Target, a GGDEF domain-containing protein from Burkholderiaceae: MATKLARKRDLACVRIGFEEYLLDADKAMQAIKLFRESVRCRRHFAGSHKCQYVVGEKPELELMLVDAEQVLMPRDLPAIGSDVD
Starting antibody, VH then VL, each chain numbered sequentially: VH: EVQLVESGGGLVQPGRSLRLSCTTSGFTFSDYFISWFRQAPGKGLEWVGFIKDKASGGTAEYAAFVKGRFTISRDDSRSIAYLQMTSLKPEDTAVYYCSRKIPFGTAIAYWGQGTLVTVSS VL: DILMTQTPLSLSVTPGQPASISCKSSQSPNYIIVYPPAYWYLQKPGQSPQLLIYETSKRYSGVPERFSGSGSGTDFTLKIRRVEAEDVGVYYCMQLRGGQYTFGQGTKVEIK

Predicted structure:
């Protein structure tokens, strides 16, 4: 059932505009599909109880497949002086 | 009126350092990325890097050719962005532009006049 | 690396005649690019670049109607319906891809 998936999952980096997100590749494809129908926006407050959204450009959408060996966790970064402890 | 003015260009020897300034006015500086581009004499436009707005964390990103030699920073209180260049090479000779993108988008709509950096013995 | 290739690199146009500039972006084997819009700039002699077209086909504020952009996927076109003397300069296409602004080599447009 999920033995291969439990050991390793295909990963992707999704760029939405100027921000990048790492997630499972199948989820990344779903996210791209949803965001291709979106536009960028910024909230604008027109009064004490009202919020308006100013419409911008469609976001650039990119997906890049990522091998698990390319992923570094903050804990995995080498420390200055080769601290082991 | 949105304005960006570069300064600090000049003649420098290879291996030396130079800091460029991008003085801005006419917009809320902390709300915008500031991008640096360059153009070698007789050549095309090339992106150098940008620094994100304050709300996005104010972090910088660079083109691959920079290889850690340049640092982009910003002083939101003075509305100035900086390009600190070190280990300069003759191929860094160019007019350097600072720029701002349109609101909520990607396009670079506002450009300074540029400042010339010449790296030569 | 992502490349933007413009064709032609140089163009001499009789005033009042149309001009057309092509831009083709390359793909990296590692990227699946969904909707890469293109942007067009004009750099007049001695001036900074100015934005003409954003989101592939939208004219920026103040840009004359003689300029139009089109395209999809990796192929984009800038057209000038009737070239005027003030249109001389170098035209660049651009995309934001892989977190980087990448320009084409430029197309120099001259009046003959």
């Amino acid at each position: 059932m999920a033995t291969k998936l439990a050991r390793k999952r295909d990963l992707a980096c999704v760029r939405i505009g100027f921000e990048e997100y790492l997630l499972d590749a199948d989820k990344a494809m779903q996210a791209i599909k949803l965001f291709r129908e979106s536009v960028r926006c910024r909230r604008h407050f027109a009064g004490s109880h009202k919020c308006q959204y100013v419409v911008g450009e469609k976001p650039e959408l990119e997906l890049m497949l990522v091998d698990a060996e390319q992923v570094l966790m903050p804990r995995d970064l080498p420390a200055i002086g080769s601290d082991v402890d | 009126e949105v304005q960006l003015v570069e300064s600090g260009g000049g003649l420098v020897q290879p291996g030396r350092s130079l800091r460029l300034s991008c003085t801005t006015s006419g917009f809320t500086f902390s709300d915008y990325f500031i991008s640096w581009f360059r153009q070698a004499p007789g050549k095309g436009l090339e992106w150098v890097g940008f620094i994100k707005d304050k709300a996005s964390g104010g972090t910088a990103e660079y083109a691959a050719f920079v290889k850690g030699r340049f640092t982009i920073s910003r002083d939101d209180s003075r509305s100035i962005a900086y390009l600190q260049m070190t280990s300069l090479k003759p191929e860094d000779t160019a007019v350097y532009y600072c720029s701002r993108k349109i609101p909520f988008g990607t396009a670079i709509a506002y450009w300074g006049q540029g400042t010339l950096v010449t790296v030569s013995s | 690396d992502i490349l933007m290739t413009q064709t032609p690199l140089s163009l001499s146009v009789t005033p009042g005649q149309p001009a057309s500039i092509s831009c083709k972006s390359s793909q990296s084997p590692n990227y699946i690019i969904v909707y890469p819009p293109a942007y067009w700039y004009l750099q007049k002699p001695g001036q900074s670049p100015q934005l003409l077209i954003y989101e592939t086909s939208k004219r920026y504020s103040g840009v004359p109607e003689r300029f139009s952009g089109s395209g999809s996927g990796t192929d984009f076109t800038l057209k000038i319906r009737r070239v005027e003397a003030e249109d001389v300069g170098v035209y660049y296409c651009m995309q934001l891809r892989g977190g980087q602004y990448t320009f084409g080599q430029g197309t120099k447009v001259e009046i003959k």
Every structure and every outcome below is computed, not measured, so experiments could show different effects on binding.

Problem: The first mutant has tryptophan in place of VH Thr106, isoleucine in place of VL Val34 and glutamine in place of VL Gly98. In the starting design, the baseline, Thr106 hydrogen-bonds to the target's Glu57 through its backbone, and also bonds to and rests against Glu60. Val34 lies on Leu61, and the backbone of Gly98 bonds to Glu62. Do larger side chains help here?

Solution: The modelled interface deteriorates, and the baseline stays. None of the three new residues is placed with confidence, so there are no new contacts to read. The added bulk may crowd spots that suit small residues, but the three substitutions cannot be separated.

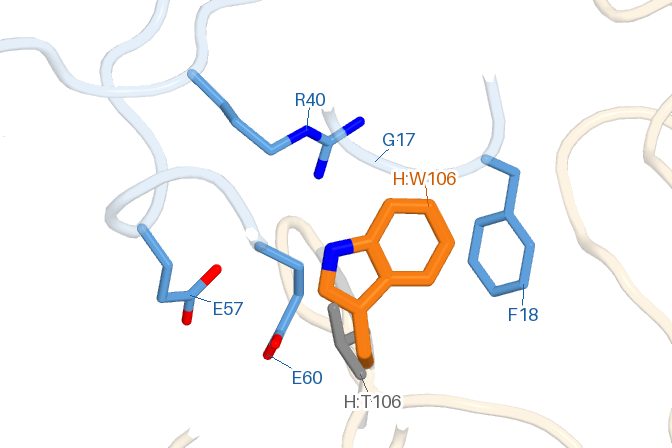
Tryptophan (orange) in place of VH Thr106 (gray), with the target's Gly17, Phe18, Arg40, Glu57 and Glu60 in blue. Dashes in these pictures mark polar contacts in a single prediction; some don't hold up in repeat predictions, and the text doesn't count them.

Problem: Isoleucine in place of VL Tyr35 comes with arginine in place of VL Gly99. Tyr35 has no steady contact with the target, and Gly99 only grazes Arg15 and Glu62. What can a greasy side chain and a positive one add?

Solution: This pair is favored by the calculation and becomes the new baseline. Arg99 now lies along the target's Phe18 and Glu20 and forms a salt bridge with Glu20, while Ile35 makes only light contact with Leu61. Nearby, VL Leu96 gains a backbone hydrogen bond to Arg15 and packs against it. The likely gain is a positive charge set against an acidic residue.

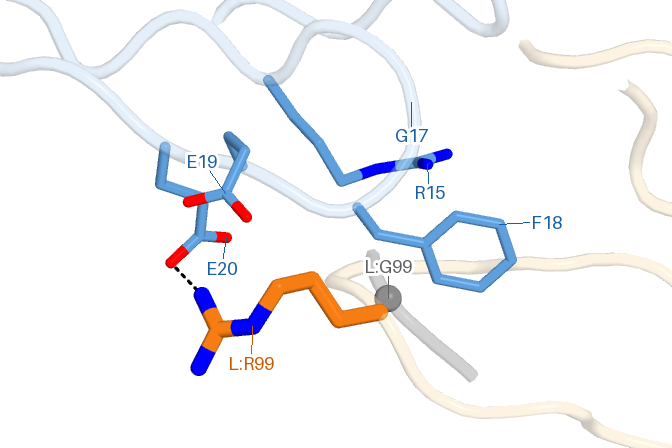
Arginine in place of VL Gly99, near the target's Arg15, Gly17, Phe18, Glu19 and Glu20.

Problem: Methionine in place of VL Ile32 is joined by lysine in place of VL Pro36. Ile32 lightly touches the target's Leu63 and Met64, and Pro36 sits against Glu62. Does a second positive charge near Glu62 pay off?

Solution: The mutant is computed to be unfavorable, and the baseline is kept. Yet contacts appear: Met32 pairs backbone to backbone with Leu63 and covers Leu63 and Leu65, Lys36 forms a salt bridge with Glu62, and VL Ile35 engages Arg36 and Leu61. In exchange, VL Arg97 loses its own salt bridge with Glu62, and VL Val34 leaves Leu61. Perhaps Lys36 merely competes with Arg97 for one acidic partner.

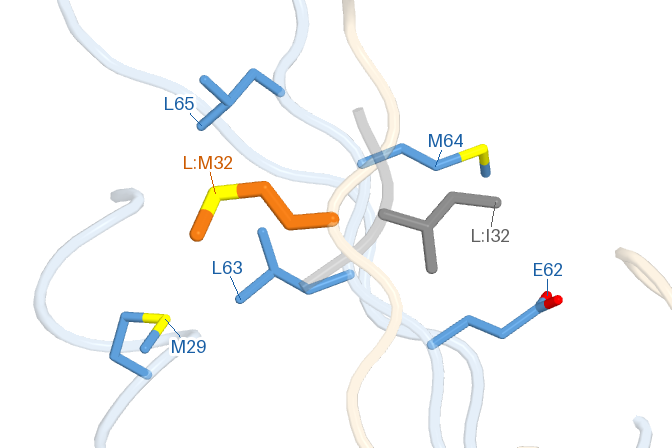
Methionine in place of VL Ile32, beside the target's Met29, Glu62, Leu63, Met64 and Leu65.

Problem: Glutamate replaces VH Phe33 and methionine replaces VL Leu96. Phe33 stacks its bulk on the target's Phe18. Leu96 covers Phe18 and Arg15, and its backbone bonds to Arg15. Can this patch accept a charge on one side and a longer greasy chain on the other?

Solution: Disfavored by the calculation, the mutant leaves the baseline unchanged. Neither new residue settles into a trustworthy position. A charged side chain is probably a poorer neighbor for Phe18 than an aromatic one, though the share due to Met96 is unknown.

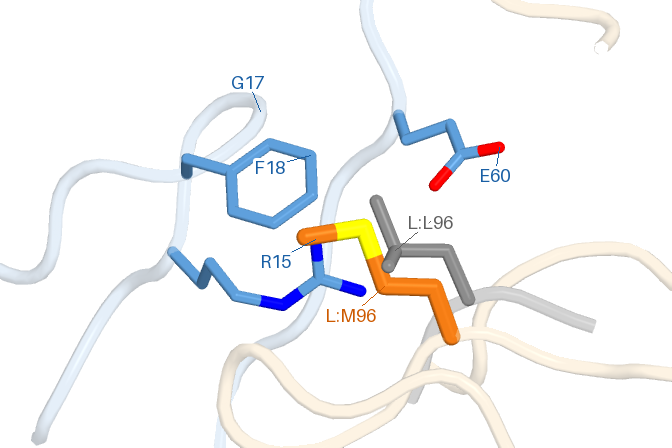
Methionine in place of VL Leu96, with the target's Arg15, Gly17, Phe18 and Glu60.

Problem: Serine in place of VL Arg97 is paired with phenylalanine in place of VL Gly98. Both old residues serve the target's Glu62, Arg97 by a salt bridge and Gly98 by a backbone hydrogen bond. What happens when both change?

Solution: The modelled interface deteriorates sharply, so the baseline remains. The positions of Ser97 and Phe98 are too uncertain to interpret. Serine has no charge to offer Glu62, which may be part of the cost; the calculation does not say how much belongs to Phe98.

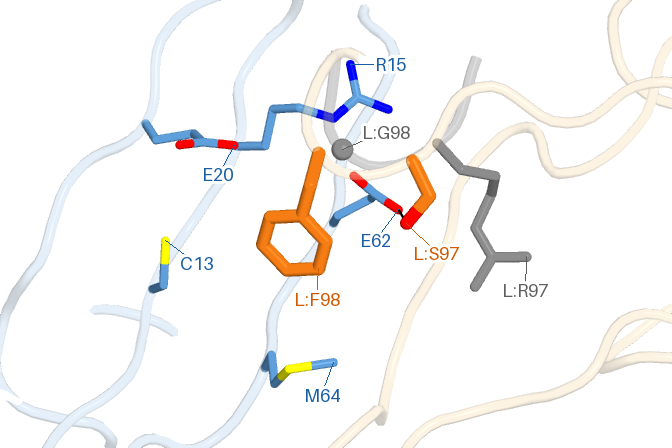
Serine in place of VL Arg97 and phenylalanine in place of VL Gly98, near the target's Cys13, Arg15, Glu20, Glu62 and Met64.

Problem: Lysine in place of VL Pro36 returns, now with tyrosine in place of VL Arg99. Pro36 leans on the target's Glu62, while Arg99 covers Phe18 and Glu20 and holds a salt bridge with Glu20. Can an aromatic ring stand in for the arginine?

Solution: By a wide margin, the mutant is computed to be unfavorable, and the baseline stands. Neither side chain is modelled with confidence. Tyrosine could in principle meet Phe18, but it carries no positive charge for Glu20, a plausible part of the loss alongside whatever Lys36 contributes.

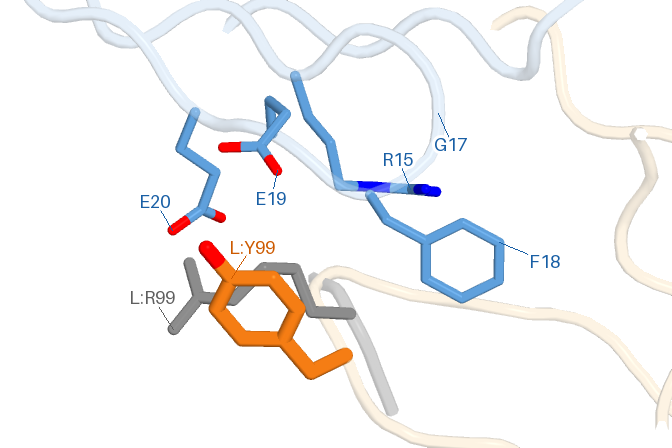
Tyrosine in place of VL Arg99, with the target's Arg15, Gly17, Phe18, Glu19 and Glu20.

Problem: This mutant carries glutamate in place of VH Phe50 and methionine in place of VL Arg97. Phe50 presses on the target's Phe18, and Arg97 forms a salt bridge with Glu62. Are these two anchors replaceable?

Solution: The calculation strongly disfavors the pair, and the baseline is retained. No dependable placement emerges for Glu50 or Met97. The mutant probably gives up an aromatic contact and a charge pairing together, so neither substitution can be blamed alone.

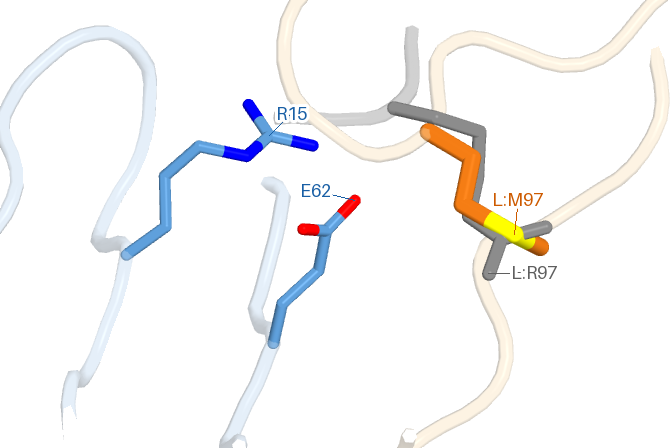
Methionine in place of VL Arg97, beside the target's Arg15 and Glu62.

Problem: Threonine in place of VL Val34 accompanies serine in place of VL Arg99. Val34 nestles against the target's Ile32 and Leu61, and Arg99 contacts Phe18 and Glu20, with a salt bridge to the latter. How do smaller, polar side chains fare?

Solution: The modelled interface deteriorates, and the baseline carries on. Thr34 keeps Leu61, trading Ile32 for Glu62. Ser99 only skims Arg15, Phe18 and Glu20. Being short and uncharged, serine likely cannot replace what arginine does there.

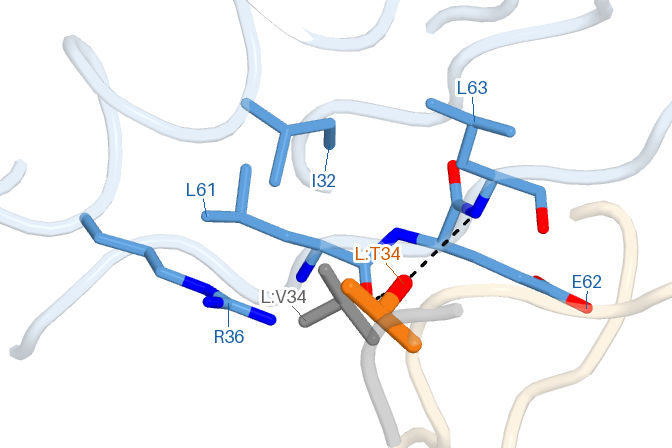
Threonine in place of VL Val34, near the target's Ile32, Arg36, Leu61, Glu62 and Leu63.

Problem: Methionine goes in place of VH Lys52 and aspartate in place of VH Phe104. Lys52 has a salt bridge with the target's Glu19. Phe104 covers Arg42, Val54 and Gly56 and pairs with Glu57 through the backbone. Is this a fair trade of charges?

Solution: The mutant is computed to be about equal to the baseline, which therefore stays as it is. Met52 finds no lasting partner, but Asp104 forms a salt bridge with Arg42 and keeps the backbone pairing with Glu57. Across the interface, VL Arg99 gives up Glu20 and its packing on Phe18 for a hydrogen bond to the backbone of Phe18. Possibly the new charge pair offsets the lost one.

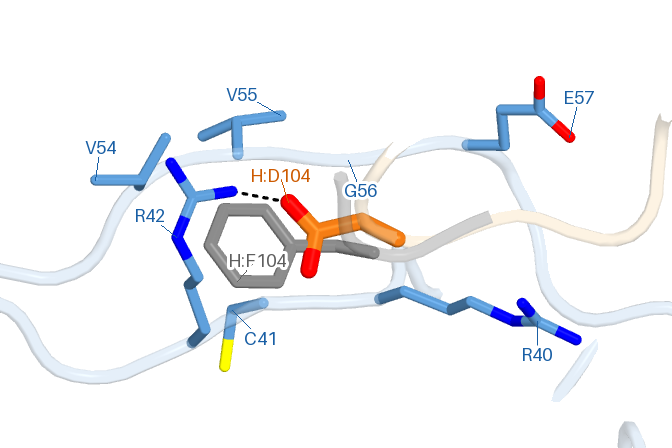
Aspartate in place of VH Phe104, with the target's Arg40, Cys41, Arg42, Val54, Val55, Gly56 and Glu57.

Problem: Three substitutions arrive together: valine in place of VH Phe33, serine in place of VL Tyr31 and tyrosine in place of VL Ile32. Phe33 lies on the target's Phe18, Tyr31 on Leu65, and Ile32 lightly meets Leu63 and Met64. Does rearranging the bulk help?

Solution: It is disfavored by the calculation, leaving the baseline in place. All three new side chains are too poorly defined to describe. Valine and serine offer less surface than the aromatic residues they replace, which may matter, but the effect of Tyr32 is tangled up with theirs.

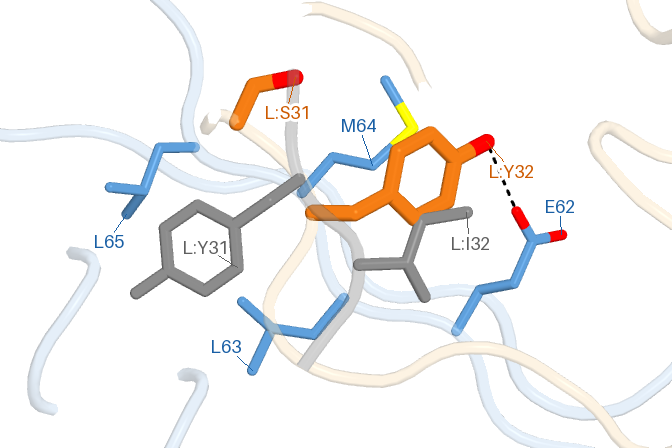
Serine in place of VL Tyr31 and tyrosine in place of VL Ile32, near the target's Glu62, Leu63, Met64 and Leu65.

Problem: Serine in place of VL Pro36 and asparagine in place of VL Pro37 remove two neighboring prolines. Pro36 rests on the target's Glu62 and Pro37 on Glu60. What do small polar residues change?

Solution: The modelled interface improves, and both substitutions join the baseline. Their own contacts are slight: Ser36 brushes Glu60, and Asn37 brushes Lys58 and Glu60. More changes next door, where VL Ile35 packs against Arg36 and pairs with Leu61 through the backbone, and VL Ile33 reaches the target's Ile32, though VL Val34 lets go of Ile32 and Leu61. Polar side chains may simply suit this charged edge better than prolines.

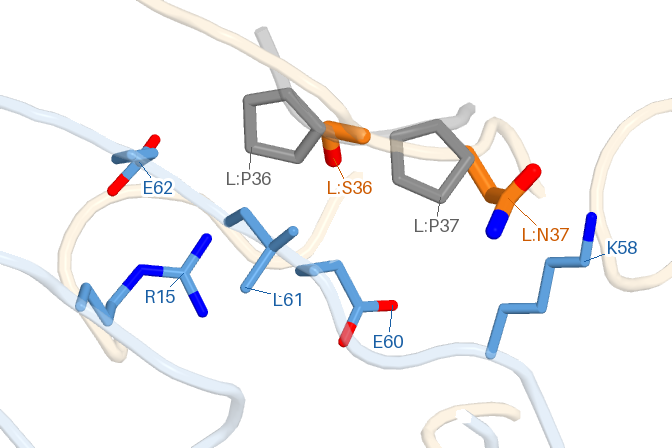
Serine in place of VL Pro36 and asparagine in place of VL Pro37, beside the target's Arg15, Lys58, Glu60, Leu61 and Glu62.

Problem: Next come leucine in place of VL Asn30, glutamate in place of VL Ile35 and proline in place of VL Ala38. Asn30 bonds to the target's Leu65 backbone with both its own backbone and its side chain. Ile35 covers Arg36 and Leu61 and pairs with Leu61 through the backbone. Ala38 has no steady contact. Can this loop tolerate all three?

Solution: The mutant is strongly disfavored by the calculation, and the baseline holds. None of the replacements has a reliable modelled position. Leucine cannot make the side-chain hydrogen bond that asparagine makes, one likely cost among three substitutions that are not tested apart.

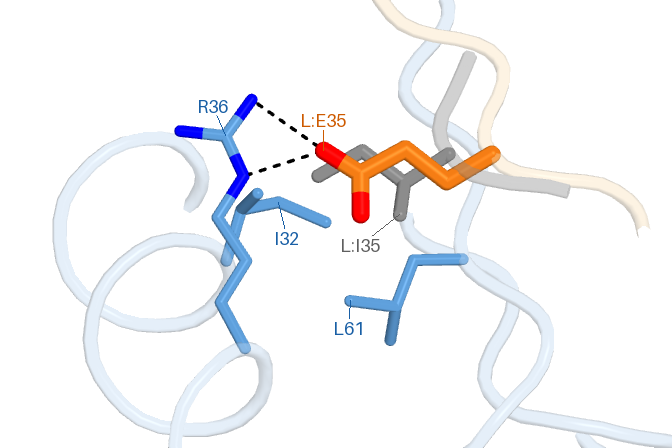
Glutamate in place of VL Ile35, with the target's Ile32, Arg36 and Leu61.

Problem: Phenylalanine replaces VL Ile32, arginine replaces VL Tyr54 and lysine replaces VL Tyr101. Ile32 pairs with the target's Leu63 through the backbone and packs on Leu63 and Leu65. Tyr54 grazes Glu57, and Tyr101 sits on Phe18. Do a ring and two positive charges strengthen these contacts?

Solution: They are computed to be unfavorable together, so the baseline does not change. Phe32 keeps its old contacts and adds Met29, Arg54 gains a salt bridge with Glu57, and Lys101 still meets Phe18. On VH, Trp47 and Glu61 move onto Phe18 and Asp53 pairs with Arg42, while Phe33 and Lys101 leave Phe18 and Gly105 loses its backbone bond to Arg40. These contacts do not explain the result.

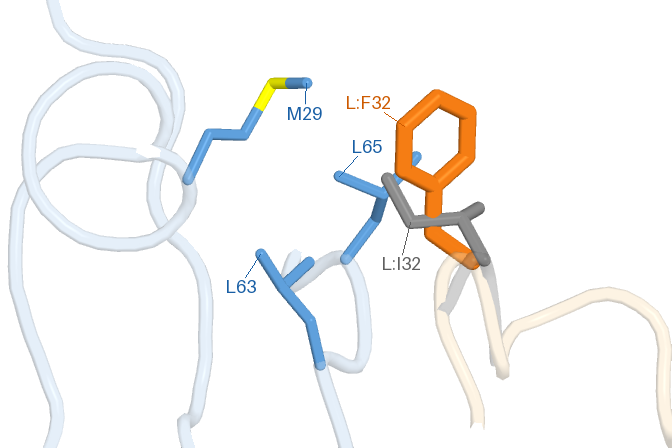
Phenylalanine in place of VL Ile32, near the target's Met29, Leu63 and Leu65.

Problem: Valine in place of VL Asn30 is combined with tyrosine in place of VL Arg97. Asn30 makes backbone and side-chain hydrogen bonds to the backbone of the target's Leu65. Arg97 has a salt bridge with Glu62, although it also lies near the like-charged Arg15. Can greasy and aromatic contact make up for polar bonds?

Solution: The modelled interface deteriorates, and the baseline is unchanged. Val30 packs on Met64 but loses the bonds to Leu65, and Tyr97 touches Arg15 and Glu62 only in passing. VL Tyr54 gains Glu57, while VL Arg99 slips off Phe18. Lost hydrogen bonding and charge pairing probably outweigh the new contact.

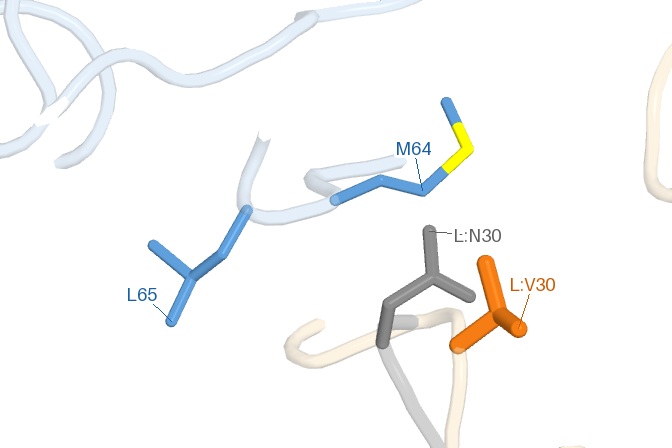
Valine in place of VL Asn30, beside the target's Met64 and Leu65.

Problem: One VH loop takes three substitutions: valine in place of Ile102, leucine in place of Phe104 and arginine in place of Gly105. Ile102 packs on the target's Glu57. Phe104 covers Arg42 and Val54 and pairs with Glu57 through the backbone, and the backbone of Gly105 bonds to Arg40. Does the loop gain from a new mix of shapes?

Solution: The calculation favors this mutant, and all three substitutions enter the baseline. Leu104 keeps the backbone pairing and spreads over Arg40, Cys41, Arg42, Val54 and Gly56. Val102 has no steady partner, and Arg105 makes only glancing contacts. VH Asp53 and Ser56 now bond to Arg42, and the backbone of VH Pro103 to Arg40, while VH Phe33 leaves Phe18 and VL Tyr39 and Glu55 lose contacts with Glu57. The smaller, greasy leucine may fit this strand better than phenylalanine, but no mutant isolates it.

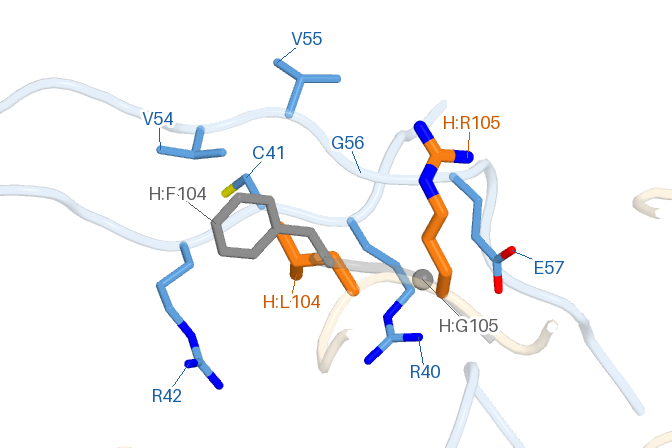
Leucine in place of VH Phe104 and arginine in place of VH Gly105, with the target's Arg40, Cys41, Arg42, Val54, Val55, Gly56 and Glu57.

Problem: Glutamate in place of VH Leu104 is tried with phenylalanine in place of VL Ile35 and histidine in place of VL Arg99. Leu104 has the broad contacts just described. Ile35 covers the target's Arg36 and Leu61 and pairs with Leu61, and Arg99 spans Arg15, Phe18 and Glu20. Does a negative charge beside Arg42 now help?

Solution: The modelled interface deteriorates greatly, and the baseline stays. Glu104 does form a salt bridge with Arg42, Phe35 swaps Arg36 for Lys58, and His99 hydrogen-bonds to Glu20. But VH Asp53 and Ser56 both lose Arg42, and VH Thr106 turns from Glu57 to Arg40. The new charge pair may thus replace existing bonds rather than add to them.

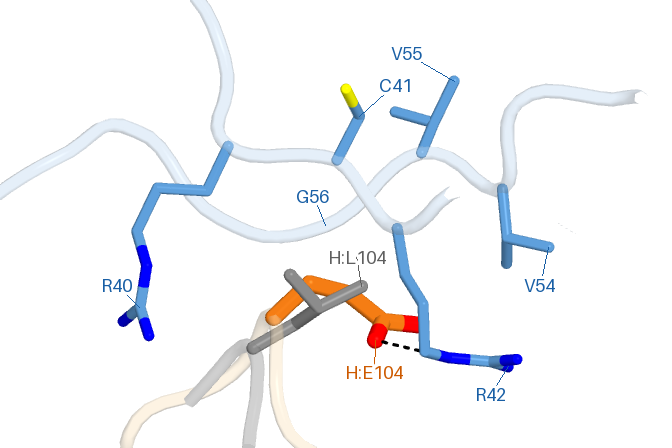
Glutamate in place of VH Leu104, near the target's Arg40, Cys41, Arg42, Val54, Val55 and Gly56.

The overall best is therefore the last baseline, with VL Ile35, Ser36, Asn37 and Arg99 and VH Val102, Leu104 and Arg105. It is computed to be far more favorable than the starting design, with moderate confidence in its modelled interface.

Final design, VH then VL: VH: EVQLVESGGGLVQPGRSLRLSCTTSGFTFSDYFISWFRQAPGKGLEWVGFIKDKASGGTAEYAAFVKGRFTISRDDSRSIAYLQMTSLKPEDTAVYYCSRKVPLRTAIAYWGQGTLVTVSS VL: DILMTQTPLSLSVTPGQPASISCKSSQSPNYIIVISNAYWYLQKPGQSPQLLIYETSKRYSGVPERFSGSGSGTDFTLKIRRVEAEDVGVYYCMQLRGRQYTFGQGTKVEIK

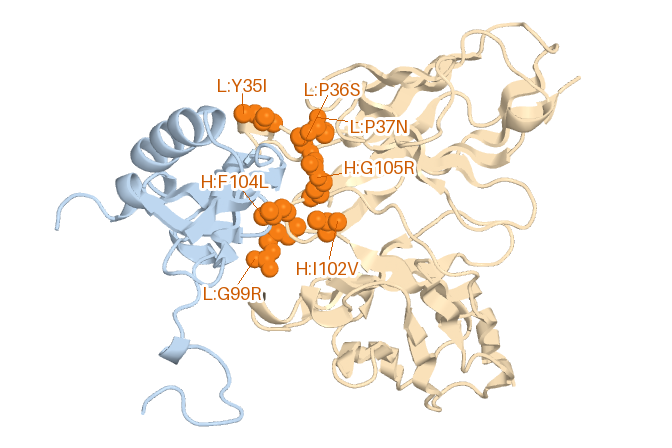
The whole final complex, target pale blue and binder pale orange, with the side chains that differ from the start as orange spheres.

What this target wants, as far as the predictions go, is a VL loop laid along its strand from Leu61 to Leu65. They favor asparagine at VL 30, where leucine and valine both sit in losing mutants, and isoleucine at 32 and 35. At 36 and 37 they favor small polar residues; lysine at 36 loses twice, always in company.

Acidic Glu62 and Glu20 call for positive partners. Arginine at VL 97 is kept over serine, methionine and tyrosine, and arginine at VL 99 over tyrosine, serine and histidine. Gly98 between them is best left small.

Around Phe18, the predictions favor aromatic or greasy neighbors, with VH Phe50 and VL Leu96 and Tyr101 kept, and they speak against glutamate at VH 33 or 50. Phe33 is less certain, since its contact is absent from the final design. On VH, a leucine at 104 goes with the best result, leaving Asp53 and Ser56 to serve Arg42. Lys52 pairs with Glu19, yet losing it alongside aspartate at 104 costs nothing overall.

Most of these substitutions are tested in groups, so each lesson is a lead to check one change at a time. A new contact alone is no guarantee: several losing mutants gain salt bridges while disturbing others.